Engineer: A loop phenylalanine, ringed by hydrophobic binder residues, marks this site on a bacterial ParB/Sulfiredoxin domain-containing protein.

The target is: MPVIDLAWHLDLPFWANGGKPFKVRPSAVAADRSRYPAQWERTMAADLRFALHARTRSTGQVVILDGIHRLLKASILGWPTVNVRLLTEADLDDIAIAAPR

The starting 86-residue minibinder is: MREKLIEAIEELIDRLGSEGFDVEEMVDYIEENGGSLDDIRRLVREQILQLIEENGLDDITDDEVDVLVEQFAYQLLVEVRRVRAQ

Predicted complex (target, then binder):
């Protein structure tokens, strides 16, 4: 899946700073690694062999459920695409309903 | 089981790069309500909206909240299910 189609997630305030949640956008980490060394380190440790998990909204927009650090790493490295596993509503319901083991 | 769930949620919040969630309250809710996807979405939305209000983050849009909720709820559901399978 093209990184450019997912890159809007990098402008969302996912990460905490200074004891406060929802303060830091991933794009800010890419722009100033020295200000956010812990988030930079976690980003560069991300393993791009593992697919991001996402779902498709009714509009056709793909929303990431897991893998923001992987997306940021791919963006920093200039990758044109990332591996994405699309989850359906049935997949999400199966996680909630199934009693594993 | 409760202690394993608390630890898993604390580790999840750290992995998400976040903080400030009331983990004990989240565990109480999940134990009382059974942990369906809808219940977890409702719990996470309440926690996120409370954190936004407490921290004066009035520039976060409703659509941004929806995305935060979807991510946290999915990952919390996975963790709850993983712990209950042990």

Analyst: All structures and shifts in binding here are computed, and none is confirmed by measurement.

Engineer: Binder loop residue Ile60 rests on target Pro13. What consequence does Ile60→Leu have?

Analyst: Essentially none is predicted, so the starting design stays. Leucine keeps that contact, probably because it offers similar hydrophobic bulk.

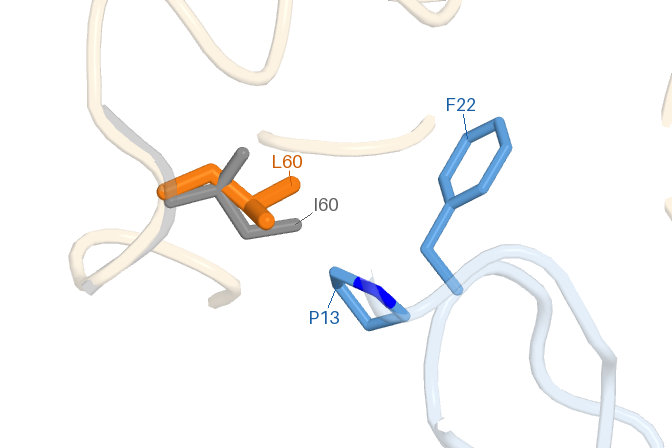
Ile60→Leu, old side chain gray and new orange, with target Pro13 and Phe22 in blue. Only one of the repeated predictions is pictured each time, with dashes for its possible hydrogen bonds; the text goes by what most predictions agree on, which may be fewer bonds.

Engineer: Binder Glu31 has no steady contact, and Asn55 in helix 3 grazes target Lys20 and Pro21. What happens with Glu31→Leu + Asn55→Phe?

Analyst: Predicted binding improves, making this the current lead. Phe55 lies against both residues, while Leu31 only brushes target Pro100. The ring's broad surface may explain the gain, though neither change is isolated.

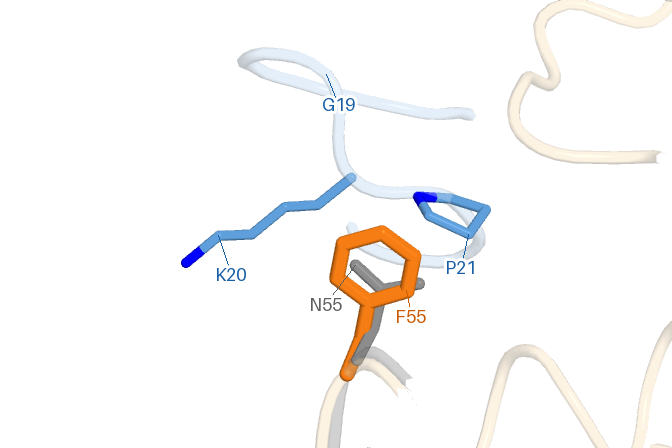
Asn55→Phe beside target Lys20 and Pro21.

Engineer: Binder Gln75, in helix 4, hydrogen-bonds to target Asp66 and the Leu65 backbone. Would you expect Gln75→Val to help?

Analyst: No, it is expected to hinder engagement. Valine touches Asp66, but its side chain cannot hydrogen-bond, which is the likely cost.

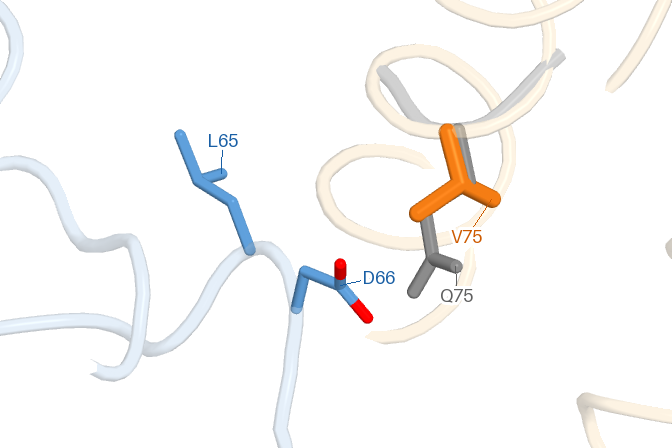
Gln75→Val beside target Leu65 and Asp66.

Engineer: Binder Asp14 holds target Arg42 by a salt bridge and a backbone hydrogen bond. Gln71 touches target Phe14, Leu65 and Ile68 and bonds to Ile64's backbone. Would Asp14→Asn + Gln71→Leu bind less well than the current lead?

Analyst: Yes, far less well in the prediction. No reliable bound arrangement emerges, so contacts cannot explain why.

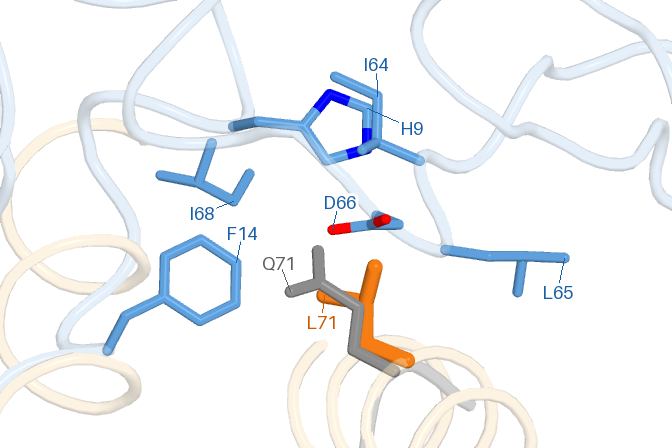
Gln71→Leu overlaid on the earlier pose, near target Phe14, Leu65 and Ile68.

Engineer: After Gln71→Phe, replacing that same glutamine, is binding more or less avid?

Analyst: More avid, as modelled, and this becomes the current lead. Phenylalanine meets the same three hydrophobic residues, apparently fitting well enough to outweigh the lost hydrogen bond. Binder Leu16 also gains a backbone bond to target Trp15.

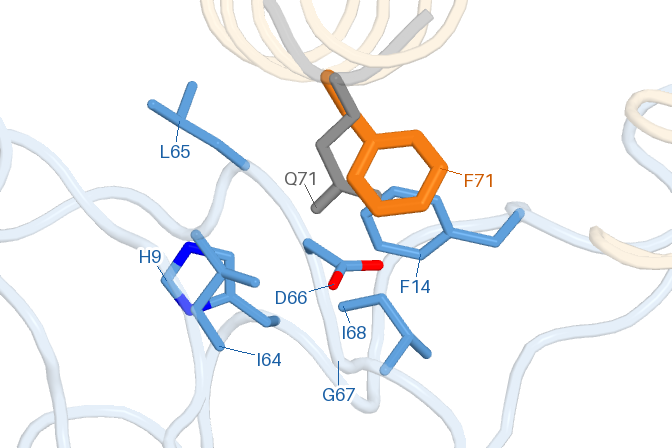
Gln71→Phe among target Phe14, Leu65 and Ile68.

Engineer: Binder Gly17 bonds backbone to backbone with target Ala16, and Glu70 skims target Arg55 and Leu65. Classify the effect of Gly17→Arg + Glu70→Phe.

Analyst: Predicted binding is greatly decreased. Phe70 settles against both residues, but Arg17 loses contact, and the links to target Arg42 and Trp15 disappear. The loop may need glycine's backbone freedom.

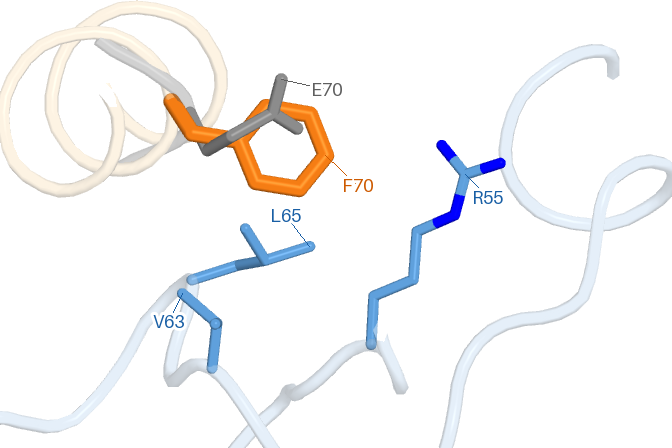
Glu70→Phe beside target Arg55 and Leu65.

Engineer: Binder Asp63 pairs with target Arg57, and Phe72 touches target Phe22. What follows from Asp63→Trp + Phe72→Gln?

Analyst: Computed binding becomes weaker. Trp63 reaches target Trp8 and Leu12, which seemingly cannot repay losing both the salt bridge and the aromatic contact.

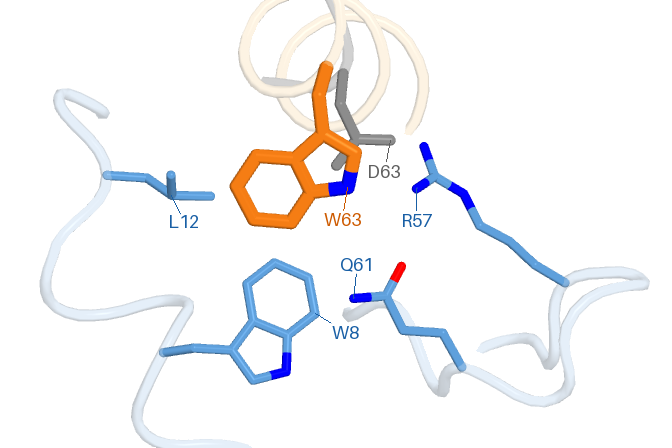
Asp63→Trp near target Trp8, Leu12 and Arg57.

Engineer: Binder Ser18 grazes target Phe14, Ala16 and Phe22. Tyr74 hydrogen-bonds to target His53 and contacts Leu65, Asp66, Leu87, Leu92 and Ile95. What happens with Ser18→Asn + Tyr74→Lys?

Analyst: Predicted binding stays about level, so neither is kept. Lys74 retains the His53 bond and pairs with Asp66, while Asn18 bonds to the Phe14 and Phe22 backbones. These gains may offset the lost ring packing.

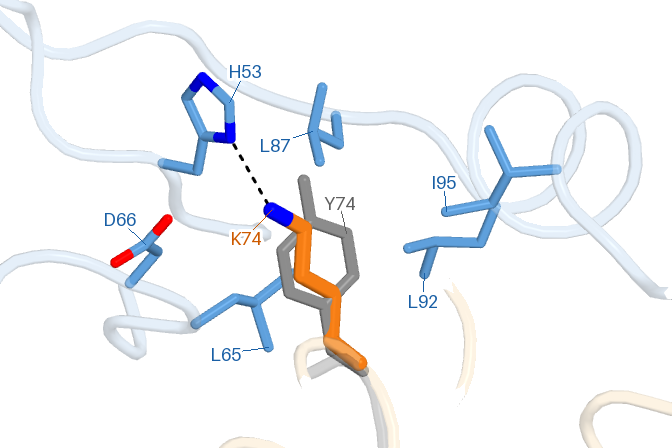
Tyr74→Lys near target His53, Leu65 and Asp66.

Engineer: Would Ser18→Glu + Phe72→Leu help, at those two positions bordering target Phe22?

Analyst: No, it is predicted to hinder engagement severely. The binder has no dependable placement, leaving the cause unresolved.

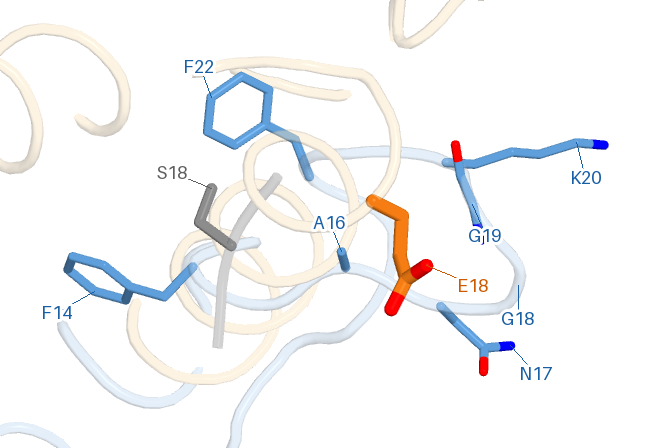
Ser18→Glu overlaid on the earlier pose, near target Phe14, Ala16 and Phe22.

Engineer: Binder Glu19 lies against target Ala16 and Gly19, and Arg81 bonds to target Asp94's backbone. Would Glu19→Leu + Arg81→Leu bind less well?

Analyst: Yes, much less well, by prediction. Leu19 touches target Ala16, Pro21 and Phe22, and Leu81 touches target Ile95. The bonds to target Asp94, Arg42 and Trp15 vanish, probably outweighing that packing.

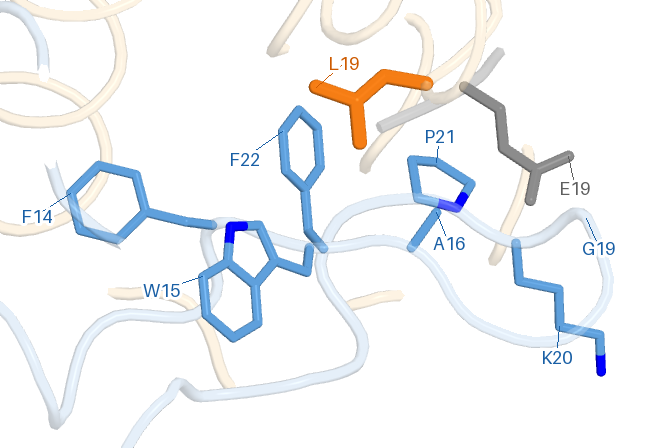
Glu19→Leu near target Ala16, Pro21 and Phe22.

Engineer: Binder Gly17 holds target Ala16, and Leu37 in helix 3 meets target Leu92. Is binding more or less avid after Gly17→Gln + Leu37→Gln?

Analyst: Far less avid, as modelled. Gln37 adds hydrogen bonds to target Glu89 and Asp93, but target Ala16, Arg42 and Trp15 are released. Suspicion again falls on replacing glycine, without isolating it.

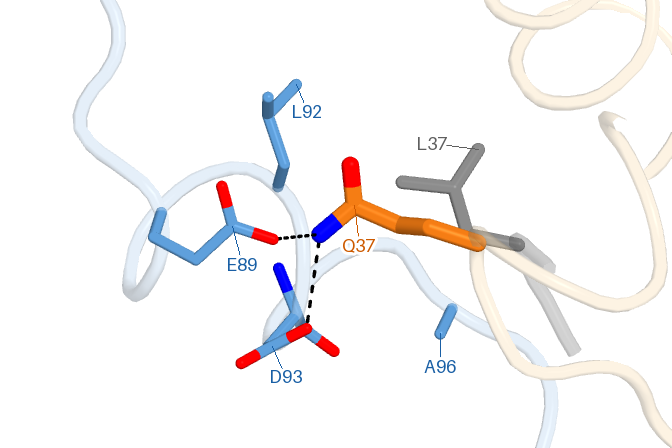
Leu37→Gln near target Glu89, Leu92 and Asp93.

Engineer: Binder loop residue Leu57 touches target Phe22, and Tyr74 spans the patch around target His53. Classify Leu57→Lys + Tyr74→Asn.

Analyst: Predicted binding is decreased. Lys57 brings a like charge near target Arg25. Asn74 bonds to target Leu65's backbone but abandons His53 and most of the packing. Either could hurt.

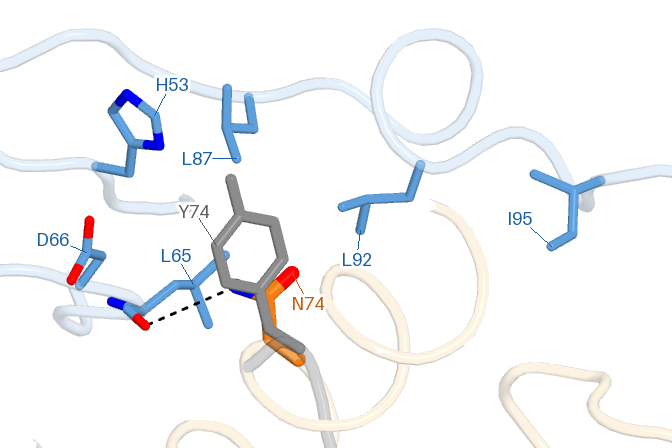
Tyr74→Asn near target His53 and Leu65.

Engineer: With binder Leu57 on target Phe22, and Gln75 bonded to target Leu65 and Asp66, what does Leu57→Trp + Gln75→Tyr do?

Analyst: Computed binding becomes much weaker. Neither ring finds a steady contact and the binder shifts, suggesting the added bulk fits poorly.

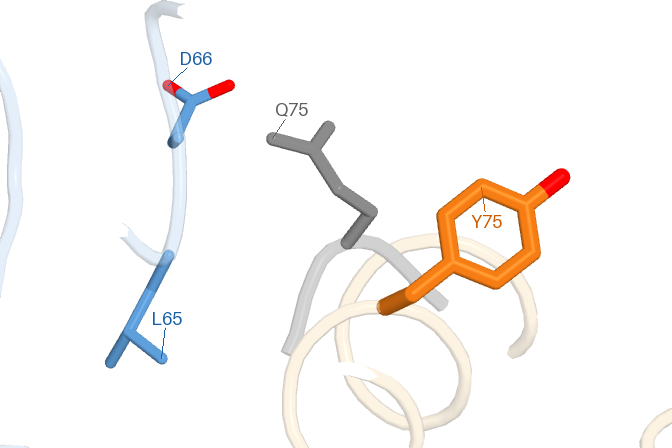
Gln75→Tyr with target Leu65 and Asp66.

Engineer: What happens with Arg81→Leu alone, replacing the arginine bonded to target Asp94?

Analyst: Predicted binding deteriorates sharply. Leucine touches target Ile95 but loses that bond, and the distant Arg42 and Trp15 links go too. This change could account for the earlier double-leucine result by itself.

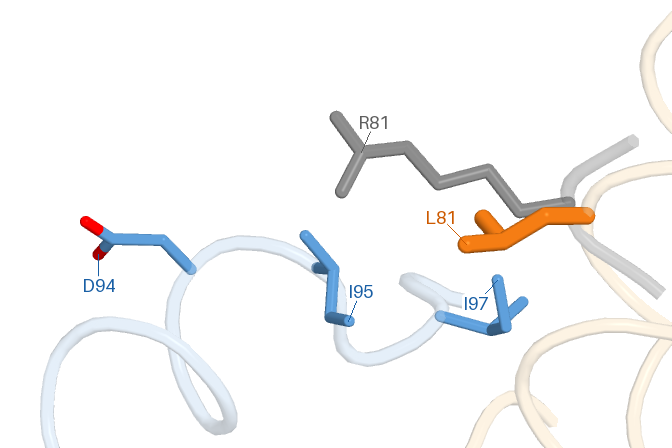
Arg81→Leu near target Asp94 and Ile95.

Engineer: Would Leu57→Glu + Arg81→Trp help, at the positions touching target Phe22 and Asp94?

Analyst: No, it is expected to hinder engagement. Glu57 pairs with target Arg25 and Trp81 meets target Ile95, but both original contacts go. The Arg42 links survive, perhaps explaining a milder loss than with Leu81.

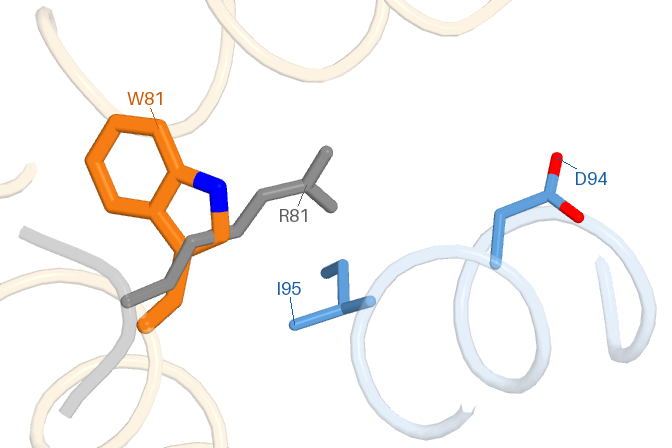
Arg81→Trp near target Asp94 and Ile95.

Engineer: Binder Leu37 rests on target Leu92, and Gln75 holds target Leu65 and Asp66. Would Leu37→Phe + Gln75→Ala bind less well?

Analyst: Yes, far less well in the model. Phe37 keeps Leu92 and adds a backbone bond to target Asp93, but Ala75 has no stable partner. As with valine, the missing hydrogen bonds probably matter.

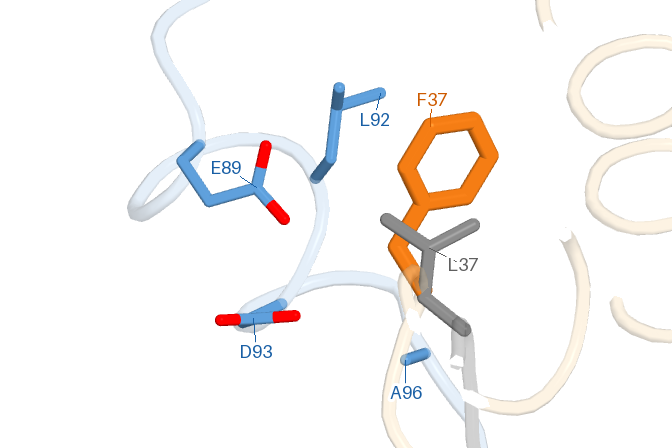
Leu37→Phe near target Leu92 and Asp93.

Engineer: Binder Phe55 covers target Lys20 and Pro21, and Gln75 has those same bonds. Is binding more or less avid after Phe55→Val + Gln75→Asn?

Analyst: Apparently neither, by prediction, so the current lead stands. Val55 touches target Pro21 and Lys23. Asn75 preserves the Leu65 backbone bond, suggesting it matters more than the one to Asp66.

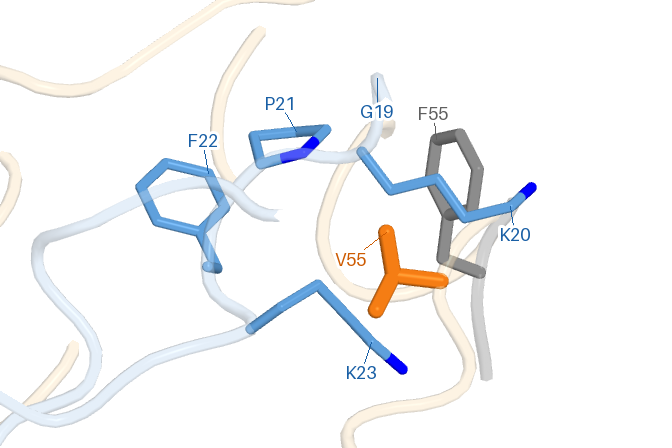
Phe55→Val near target Lys20, Pro21 and Lys23.

Engineer: Binder Leu37 contacts target Leu92, and Leu68 in helix 4 contacts target Phe14. Classify Leu37→Pro + Leu68→Phe.

Analyst: Predicted binding is increased, and both join the current lead. Pro37 touches target Leu92 and Ala96, while Phe68 spans target Leu12, Pro13, Phe14 and Phe22. Wider hydrophobic coverage is the likely reason, with either change possibly contributing.

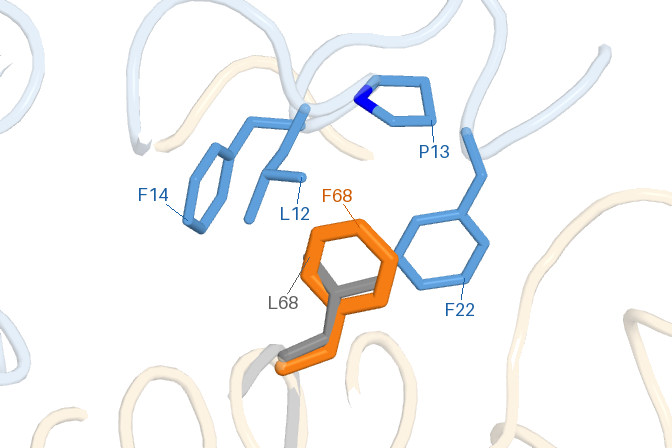
Leu68→Phe among target Leu12, Pro13, Phe14 and Phe22.

Engineer: Binder Glu19 touches target Ala16 and Gly19, and Glu64 touches target Leu12. What consequence does Glu19→Val + Glu64→Met have?

Analyst: Modelled binding becomes weaker. Met64 adds target Pro13, but Val19 loses Ala16. Salt bridges to target Arg42 and Arg57 also break, which may explain the decline.

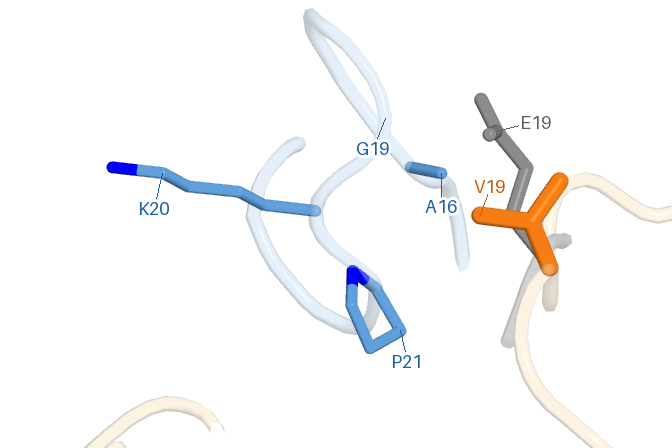
Glu19→Val near target Ala16 and Gly19.

Engineer: Which design is best overall?

Analyst: The one carrying Glu31→Leu + Leu37→Pro + Asn55→Phe + Leu68→Phe + Gln71→Phe, predicted to bind far better than the start, with a confidently modelled interface.

Its sequence is: MREKLIEAIEELIDRLGSEGFDVEEMVDYILENGGSPDDIRRLVREQILQLIEEFGLDDITDDEVDVFVEFFAYQLLVEVRRVRAQ

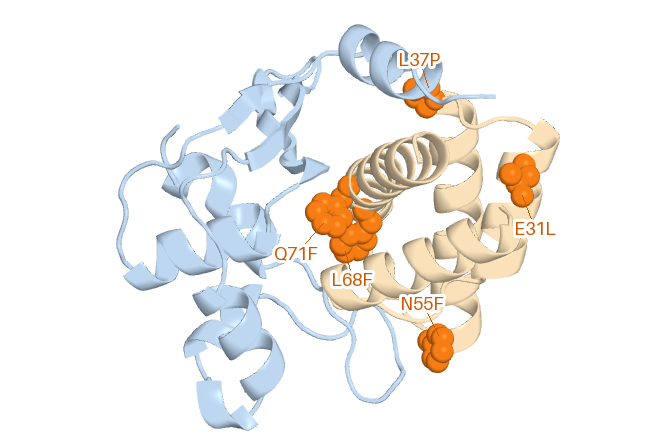
The final complex, target pale blue and binder pale orange, with changed side chains as orange spheres.

Engineer: What does this target want from a binder?

Analyst: The predictions favor aromatic rings along helix 4, at binder positions 68, 71 and 72, against the hydrophobic surface around target Phe14, Phe22 and Leu65. Phe71 has the clearest support. They also favor a hydrophobic residue at 55 over target Pro21, and accommodate proline at 37 beside target Leu92.

Around that packing, they favor an amide at binder position 75 reaching target Leu65's backbone, a side chain at 74 that bonds to target His53, and the salt bridges from Asp14 and Asp63 to target arginines. Arginine is preferred at 81, although the final model shows it against target Ile95 without the Asp94 bond, so the reason remains uncertain.

They disfavor hydrophobic replacements at 75 and 81 and, on evidence from paired changes only, replacing binder Gly17 or Phe72. Extra packing tends not to pay when the links to target Arg42 and Trp15 are lost.